# Redesigning a nanobody against an Arabidopsis glycosyltransferase

The target is glycosyltransferase family protein 64 C3 from *Arabidopsis thaliana*.

Target sequence: DPDPCDATNQREFQKLRSDQITVLINGYSEYRIPLLQTIVASYSSSSIVSSILVLWGNPSTPDQLLDQLYQNLTQYSPGSASISLIQQSSSSLNARFLPRSSVDTRAVLICDDDVEIDQRSLEFAFSVWKSNPDRLVGTFVRSHGFDLQGKEWIYTVHPDKYSIVLTKFMMMKQDYLFEYSCKGGVEMEEMRMIVDQMRNCEDILMNFVAADRLRAGPIMVGAERVRDWGDARNEEVEERVRDVGLSSRRVEHRKRRGNCIREFHRVMGKMPLMYSYGKVVNSVGEQGLCRKAGKLVFCDRD

Starting nanobody, numbered sequentially along the chain: QVQLQESGGGLVQPGGSLRLSCAASGFTFSDYWMSWVRQAPGEGREWVSDISGSGGYTYYADSVKGRFTIARDNVKNTLYLLMDSLKSDDTAVYYCARELYYDSSGEGYFDHWGQGTQVTVSS

Backbone model:
């Protein structure tokens, strides 16, 4: 797409496919290629996936490796989903949200190359999204908060509310790609530049875009099985990076992401993020515990 | 070819100061966040500090905050760590590392490391 922001390339929502999704999955690390191939193969086998676009953001990757990656992706993906490998023109994280003319579905799934959920949970998430097409729907959530002592916005986890869906699994209306990348004028340009400076936080910025447009928070959905190779990946990375003993770096990650929230708030002049409560799960039979005949069982269960 | 080379380590008494340097080549230095990571004998690696490509954002581990200062010179392609008020607990091999990126899971990755420079704090 020579100009991803050419509005003549945007299709009306009603003309987009309603029965399937397009998966957009980032790749960067050569060490994650085996995981990436596994995730693509898994999602490609689902009947609700029309196509998978692998967005390769590492400009240093040899062409020979990319050719091998593409061959493996197509060989191991026997379903009807089309597979594309797109070498991105830059390493900018904003590029994952560029609108693309090949996206012909109402919904897109944004995901990372180290987390997978099972097919039944993918399909359930799509069902929840179809009932709420303007909201971000995902399985991994975080929160903004206000630190009263420091008098500043922070990135955090609350036990009972959330406001941010992570790109580990983020299903959304495809229109948000155009909203993020092409609209909002100088404010969005500055916020996208902050993402580039931080080399982080594109997911938080997308949550700002969605919350500001909709004036509602995202929806968390439960998954039956999750493979989070991000934690297990420590076993497969170089020892210097793996087992980093970097608990302070996890704190730094939260501080850096908190700084993104503060900068986005400053640029916009408001805090559009809104809290959501509760998780949508694919189960009607789990209603707390009751004691029946001396045993603890789920209430309202036969 | 990306290369990172640390220098400036040595033996110093408690309360002393050192300045570590890391010379970078083979890439556009100002495009990347850079980090200092240290490893004490028999222990895992501990992140110390990082700095944005422009130098505008800096972060420090709590164990060094107020005592260490990270800096960079994008004309000379050099990363620095100014260490003051050194303690015996600061004894370690110090590495400079180029940050690959942070993903939404909060995992930061370093794709290139220097050889390290030894800092020893003892009386």
């Amino acid at each position: 797409d020579p100009d991803p922001c050419d509005a003549t390339n945007q299709r009306e929502f009603q003309k987009l496919r309603s029965d399937q999704i397009t998966v957009l999955i980032n790749g960067y690390s050569e060490y994650r290629i085996p995981l990436l191939q596994t995730i693509v193969a898994s999602y490609s086998s689902s009947s609700i996936v029309s196509s998978i676009l692998v967005l390769w953001g590492n400009p240093s990757t040899p062409d020979q490796l990319l050719d091998q990656l593409y061959q493996n992706l197509t060989q191991y993906s026997p379903g009807s989903a089309s597979i594309s490998l797109i070498q991105q023109s830059s390493s900018s994280l904003n590029a994952r949200f560029l609108p693309r003319s090949s996206v012909d579905t109402r919904a897109v799934l944004i995901c990372d190359d180290d987390v997978e959920i099972d097919q039944r949970s993918l399909e359930f998430a799509f069902s929840v999204w179809k009932s709420n097409p303007d909201r971000l729907v995902g399985t991994f959530v975080r929160s903004h908060g206000f630190d009263l002592q420091g008098k500043e916005w922070i990135y955090t986890v609350h036990p009972d509310k959330y406001s941010i869906v992570l790109t580990k699994f983020m299903m959304m209306k495809q229109d948000y790609l155009f909203e993020y990348s092409c609209k909002g004028g100088v404010e969005m340009e500055e916020m996208r530049m902050i993402v580039d400076q931080m080399r982080n936080c594109e997911d938080i910025l997308m949550n700002f875009v969605a919350a500001d447009r909709l004036r509602a928070g995202p929806i968390m959905v439960g998954a039956e099985r999750v493979r989070d190779w991000g934690d297990a990946r420590n076993e497969e990375v170089e020892e210097r990076v793996r087992d980093v003993g970097l608990s302070s770096r996890r704190v730094e990650h939260r501080k850096r992401r908190g700084n993104c929230i503060r900068e986005f708030h400053r640029v916009m002049g408001k805090m559009p993020l809104m809290y959501s409560y509760g998780k949508v799960v694919n189960s009607v039979g789990e209603q707390g515990l009751c004691r029946k005949a001396g045993k603890l069982v789920f209430c309202d269960r036969d | 070819q990306v290369q990172l080379q640390e220098s400036g380590g040595g033996l110093v008494q408690p309360g002393g100061s050192l300045r570590l340097s890391c010379a970078a080549s083979g890439f556009t230095f100002s495009d990347y966040w850079m980090s200092w990571v240290r490893q004490a004998p028999g222990e895992g690696r501990e992140w110390v500090s990082d700095i944005s490509g422009s130098g505008g954002y800096t972060y420090y581990a709590d164990s060094v905050k107020g005592r260490f200062t990270i800096a960079r010179d994008n004309v000379k392609n050099t990363l620095y760590l100014l260490m003051d008020s050194l303690k015996s607990d600061d004894t370690a091999v110090y590495y400079c590392a180029r940050e690959l990126y942070y993903d939404s899971s909060g995992e930061g990755y370093f794709d290139h490391w220097g050889q390290g420079t030894q800092v020893t704090v003892s009386s």

All structures and outcomes here are computed predictions, and real binding may differ.

## Mutant 1

The binder's CDR3 loop receives tyrosine in place of both Ser105, which grazes target Asp114 and Lys168, and His112, which has no steady contact. The modelled interaction is essentially unchanged, so the starting design remains the running best. Tyr105 rests against target Arg142, Lys168 and Asp231 without evident benefit.

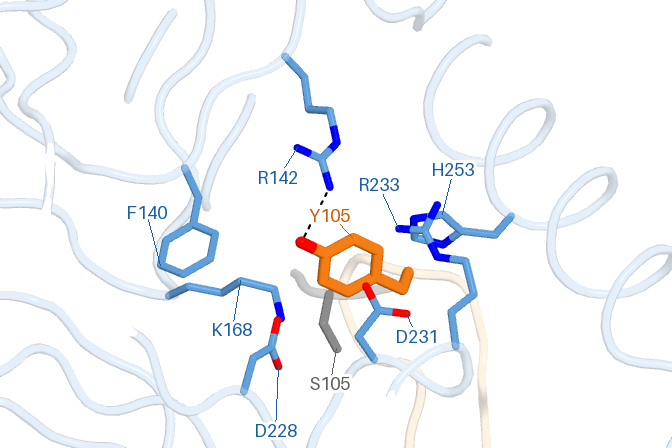
Tyrosine (orange) in place of Ser105 (gray), with target Arg142, Lys168 and Asp231 (blue). The close-ups each come from a single predicted structure, whose polar contacts are dashed; the text counts only contacts that most of the models share.

## Mutant 2

Arginine in place of Ser104 accompanies tyrosine in place of His112. The serine hydrogen-bonds to target Asp112, Thr167 and the Lys168 backbone. Modelled strength holds level. Arg104 pairs with target Glu202 but approaches target Arg96, so attraction and repulsion may cancel.

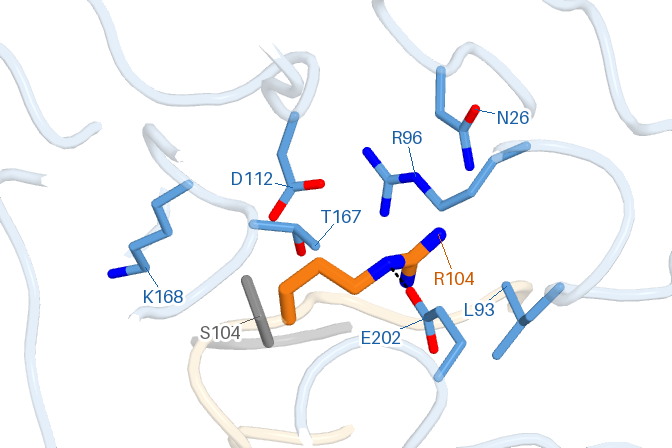
Arginine in place of Ser104, with target Arg96 and Glu202.

## Mutant 3

Serine in place of the noncontacting His112 is the only substitution. It makes little difference to the modelled interaction, probably because serine also finds no partner.

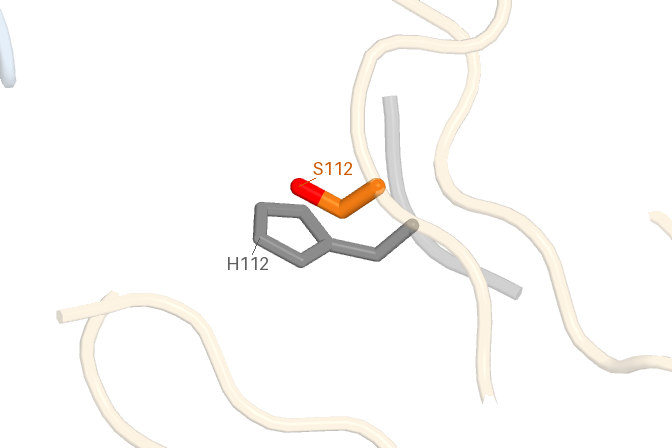
Serine in place of His112, with no target residue close enough to draw.

## Mutant 4

This mutant has glutamate in place of the hydrogen-bonding Ser104 and tyrosine in place of His112. The modelled interaction stays about the same. In a shifted pose, Glu104 hydrogen-bonds to target Thr167, but nearby target Asp112, Glu202 and Asp203 may oppose its charge.

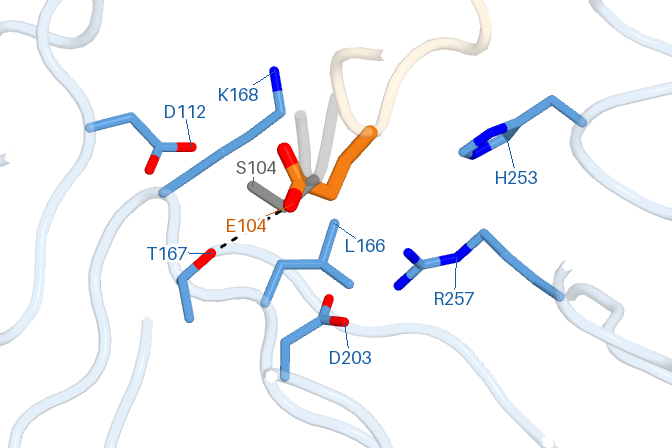
Glutamate in place of Ser104, with target Asp112, Thr167 and Asp203.

## Mutant 5

Threonine in place of Ser104 adds a methyl group beside target Asp112 and Thr167, again with tyrosine in place of His112. The modelled interaction gets slightly stronger, and both substitutions carry forward. The contacts do not explain the gain: Thr104 only skims the target, and binder Tyr109 loses its hydrogen bond to target Arg32.

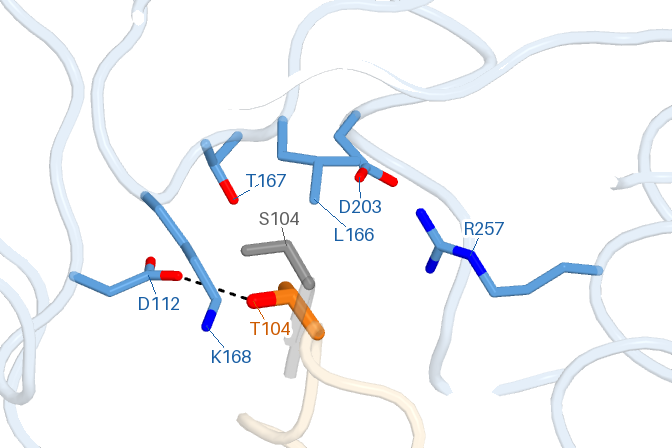
Threonine in place of Ser104, with target Asp112, Leu166 and Thr167.

## Mutant 6

Serine goes in place of Thr104 and arginine in place of Ser105; both old residues brush target Lys168. The modelled interaction weakens. Arg105 forms a salt bridge with target Asp114 but lies near target Arg32 and Lys168, whose positive charges may outweigh that attraction.

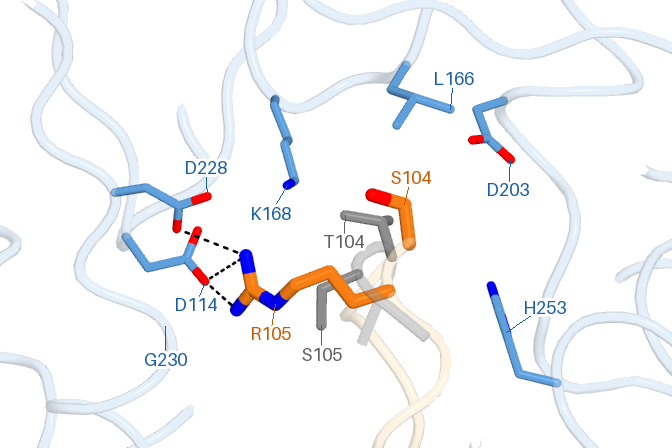
Arginine in place of Ser105 and serine in place of Thr104, with target Asp114 and Lys168.

## Mutant 7

Glutamate in place of Asp103, which grazes target His253, joins serine in place of the loosely engaged Thr104. Little changes in modelled strength. Glu103 pairs with target Arg32, a gain perhaps offset by target Asp113 and Asp114 nearby.

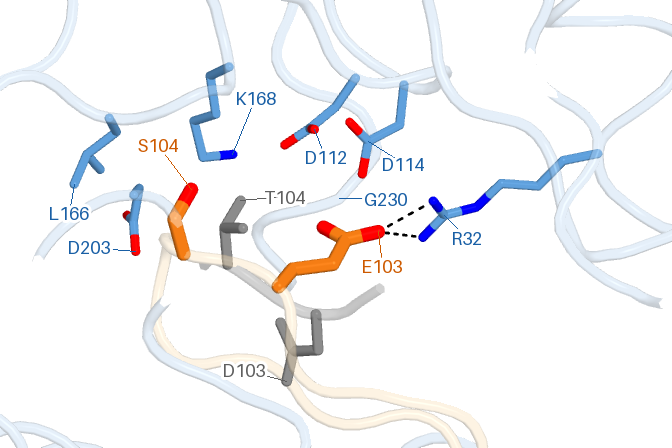
Glutamate in place of Asp103 and serine in place of Thr104, with target Arg32, Asp114 and Leu166.

## Mutant 8

Leucine in place of Tyr101 comes with serine in place of Thr104. The tyrosine lies against target Tyr28, Leu93 and Arg199. A slightly stronger modelled interaction makes this the running best. Leu101 meets target Tyr28, Ser91 and Arg199, while Ser104 hydrogen-bonds to target Asp112; either could contribute.

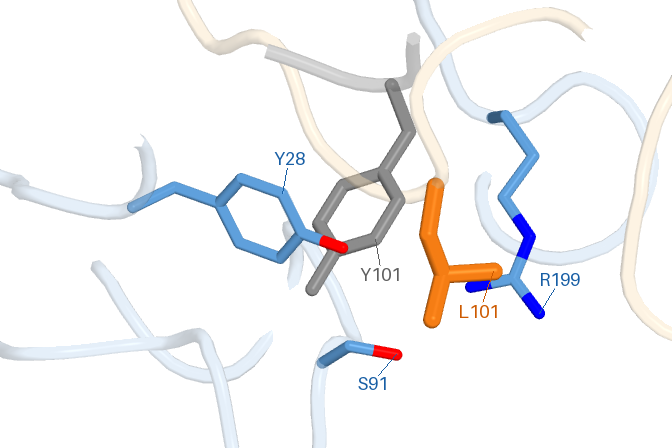
Leucine in place of Tyr101, old binder overlaid on the new pose, with target Tyr28, Ser91 and Arg199.

## Mutant 9

Arginine in place of Leu101 changes the side chain that meets target Tyr28, Ser91 and Arg199. The modelled interaction gets slightly weaker. Arg101 gives up that packing and approaches target Arg249 and Arg256, which probably repel it.

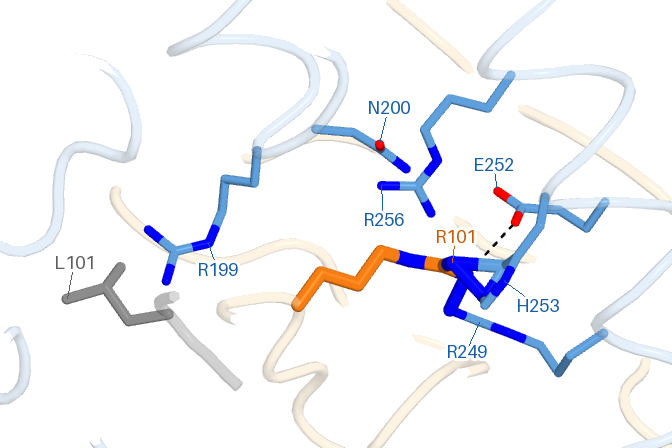
Arginine in place of Leu101, old binder overlaid, with target Arg249 and Arg256.

## Mutant 10

Tyrosine returns in place of Leu101, with aspartate in place of Gly106, which skims target His253. The result is a weaker modelled interaction. Tyr101 keeps leucine's packing partners and Asp106 pairs with target Arg142, so the contacts offer no explanation; losing glycine's flexibility is one possibility.

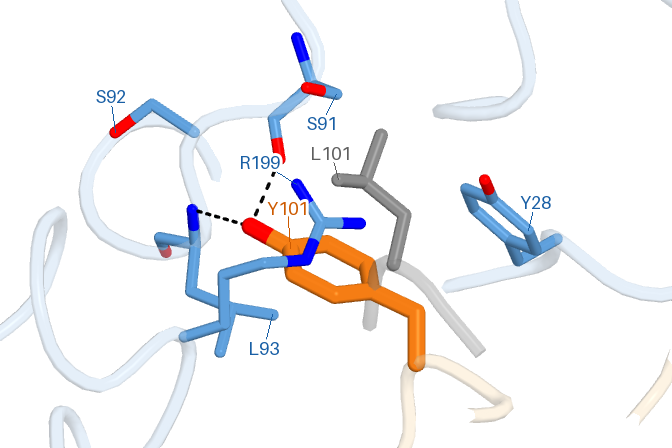
Tyrosine in place of Leu101, old binder overlaid, with target Tyr28, Ser91 and Arg199.

## Mutant 11

Tyrosine in place of Leu101 now accompanies threonine in place of Ser105, which lightly touches target Arg32 and Asp114. The modelled interaction weakens slightly. The pose shifts and Thr105 meets target Lys168, but Tyr101 makes only glancing contacts, which may account for the loss.

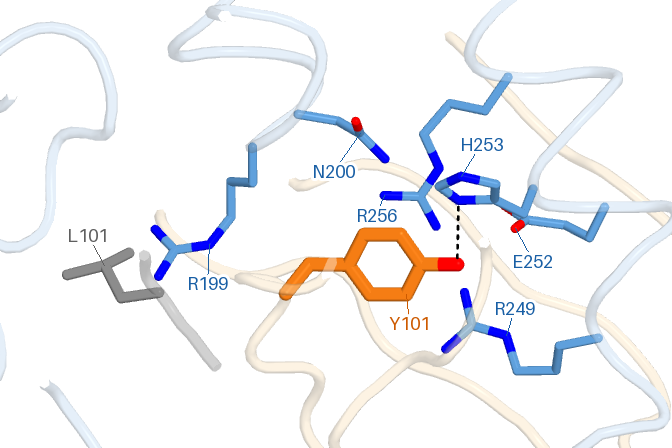
Tyrosine in place of Leu101, old binder overlaid, with target Arg199, Asn200 and Arg256.

## Mutant 12

CDR3 takes tyrosine in place of Leu101, glycine in place of both Asp103 and Ser105, and serine in place of Gly106. Asp103 has a salt bridge to target Arg32, whereas Ser105 and Gly106 scarcely engage. The modelled interaction gets slightly stronger, and all four are kept.

In a shifted pose, Tyr101 hydrogen-bonds to target Arg257, and the backbones of Gly105 and Ser106 bond to target His253. The relocated glycines may help the loop settle, though no substitution is isolated.

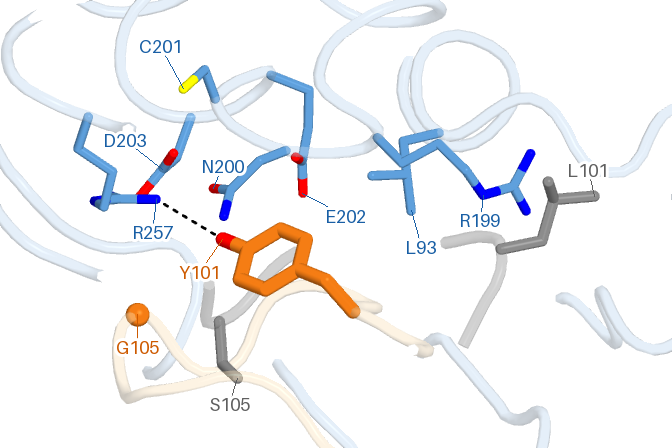
Tyrosine in place of Leu101 and glycine in place of Ser105, old binder overlaid, with target Leu93, Arg199 and Arg257.

## Mutant 13

The substitutions are glycine in place of Ser104, aspartate in place of Gly105 and tryptophan in place of Tyr109. The old backbones at 104 and 105 bond to target Asp112 and His253 respectively; Tyr109 grazes target Arg249. The modelled interaction strengthens slightly, giving a new running best.

Asp105 forms salt bridges with target Arg142 and Arg257 and hydrogen bonds with target Tyr155 and His253, surroundings that suit a carboxylate. Trp109 spreads its larger ring over target Arg32, Asp243 and Val244, and the Gly104 backbone bonds to target Thr167. The benefit may be shared.

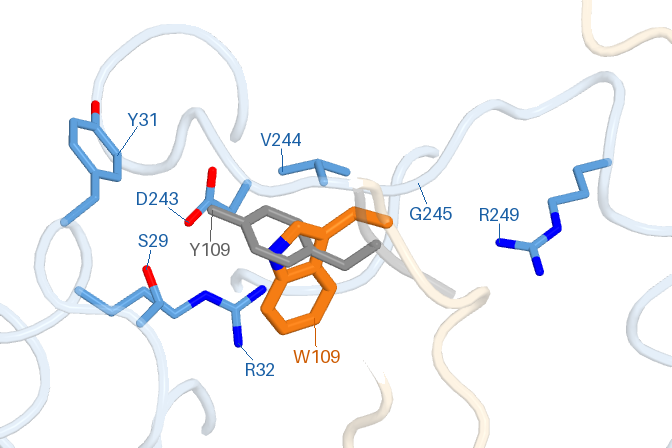
Tryptophan in place of Tyr109, with target Arg32, Asp243 and Val244.

## Mutant 14

This mutant puts glutamate in place of Trp33 in CDR1 and asparagine in place of Tyr57 in CDR2; both rings rest on target Met198. CDR3 takes leucine in place of the scarcely engaged Arg98, aspartate in place of Glu107, a partner of target Arg250, and histidine in place of Trp109. The modelled interaction gets weaker.

The pose shifts, taking Asp107 and His109 toward target Ala232. Although Glu33 pairs with target Arg256, the aromatic cover over target Met198 and the bridge to target Arg250 disappear. Any of these changes could matter.

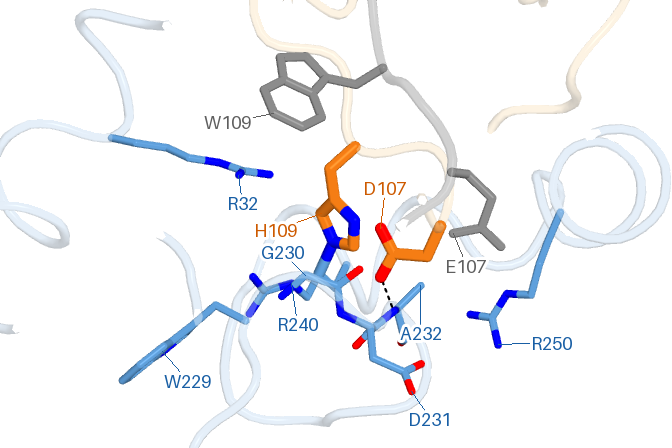
Aspartate in place of Glu107 and histidine in place of Trp109, with target Asp231, Ala232, Arg240 and Arg250.

## Mutant 15

Histidine goes in place of both Gly103, which touches the target lightly, and the noncontacting Tyr112, with tyrosine in place of Trp109 beside target Arg32. A weaker modelled interaction follows. His103 and Tyr109 both hydrogen-bond to target Arg32, but binder Gly104 loses its backbone bond to target Thr167. The new bonds may come at the expense of loop fit.

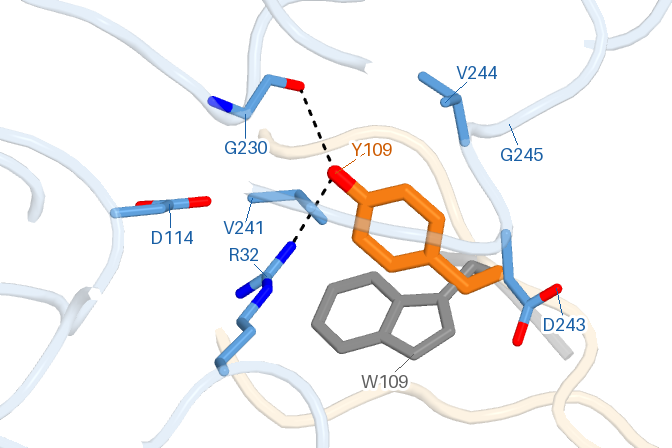
Tyrosine in place of Trp109, with target Arg32, Asp243 and Val244.

## Mutant 16

Phenylalanine goes in place of both Tyr59, which lies against target Glu252, Lys255 and Arg256, and the now loosely engaged Tyr101. With them come glutamate in place of Tyr102, lysine in place of Ser106 and histidine in place of Tyr112. Tyr102 covers target Asn26 to Tyr28, while Ser106 makes only glancing contacts. The modelled interaction gets stronger, and all five carry forward.

In a shifted pose, Lys106 forms salt bridges with target Asp112, Asp113 and Asp114, and Glu102 pairs with target Arg32. Phe59 reaches target Met198, and Phe101 lies along target Arg199 and Arg256. Charge matching plausibly helps, although each new charge also has a like-charged neighbor and none is tested alone.

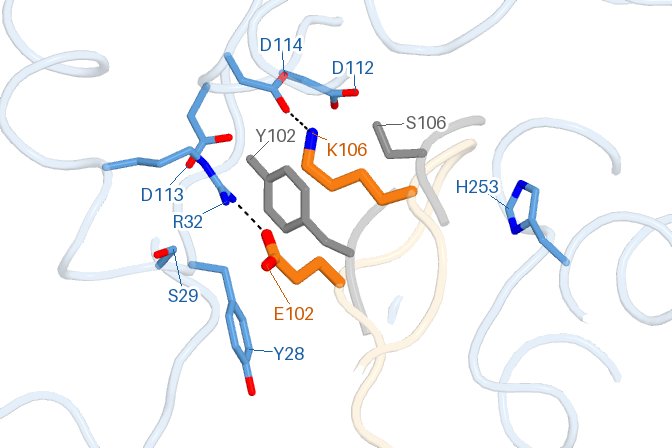
Glutamate in place of Tyr102 and lysine in place of Ser106, with target Arg32, Asp112, Asp113 and Asp114.

## Mutant 17

Tyrosine goes in place of both Phe59, which contacts target Met198 and Lys255, and Glu99, which pairs with target Arg256. The modelled interaction becomes far weaker. Tyr99 barely engages, and binder Trp33 loses its packing against target Arg256. Since earlier designs tolerate Tyr59, the lost salt bridge is the likelier cause, though it is not isolated.

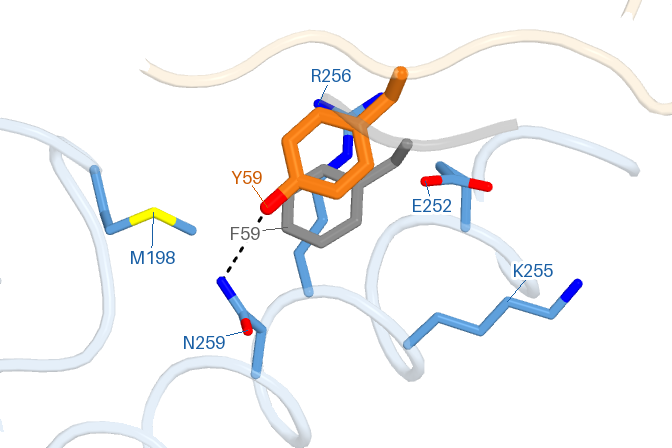
Tyrosine in place of Phe59, with target Met198, Arg256 and Asn259.

## Mutant 18

Histidine in place of Gly103, which skims target Leu93 and Glu202, is tested alone. The modelled interaction holds steady, and the running best stands. His103 hydrogen-bonds to target Asn26, but the pose shifts and binder Asp31 loses its backbone bond to target Arg199, suggesting an even trade.

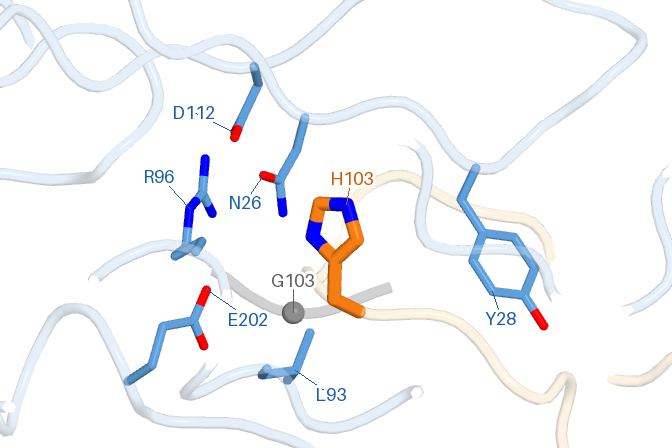
Histidine in place of Gly103, with target Asn26, Leu93 and Glu202.

## What the predictions favor

Mutant 16 is the best overall, with a confidently predicted interface and a far stronger modelled interaction than the starting design.

Final sequence: QVQLQESGGGLVQPGGSLRLSCAASGFTFSDYWMSWVRQAPGEGREWVSDISGSGGYTFYADSVKGRFTIARDNVKNTLYLLMDSLKSDDTAVYYCARELFEGGDKEGWFDHWGQGTQVTVSS

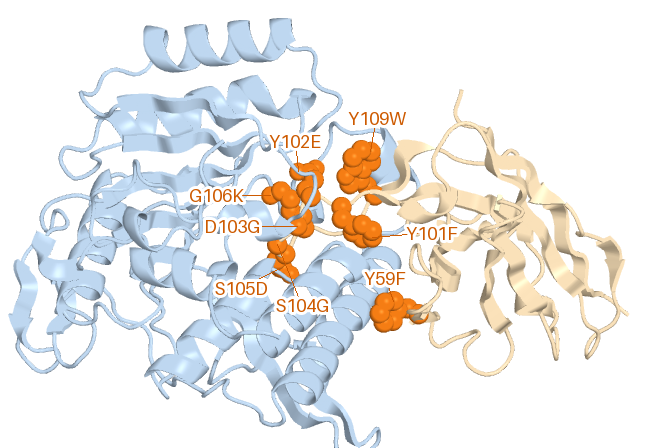
The final complex, with the target pale blue, the binder pale orange and side chains that differ from the start as orange spheres.

The predictions favor a binder that matches this target's charges patch by patch. Acidic Asp50 and Glu99 pair with target Arg256, Glu102 with target Arg32, Asp105 with target Arg142 and Arg257, and Glu107 with target Arg249. Basic Lys106 meets the target's Asp112 to Asp114 cluster.

Aromatic Trp33, Tyr57, Phe59 and Phe101 cover the surface around target Met198, Arg199 and Arg256, while glycines at binder positions 103 and 104 may let CDR3 fit. Binder Trp109 is retained without a steady final contact, and binder position 112 appears unimportant. Because the gains come from combined substitutions, individual contributions remain uncertain.

The predictions disfavor arginine at binder position 101, as well as combinations that put arginine at 105, remove Glu99, or strip the rings from Trp33 and Tyr57. A new salt bridge is worth seeking only after checking the neighboring charges and the contacts it displaces.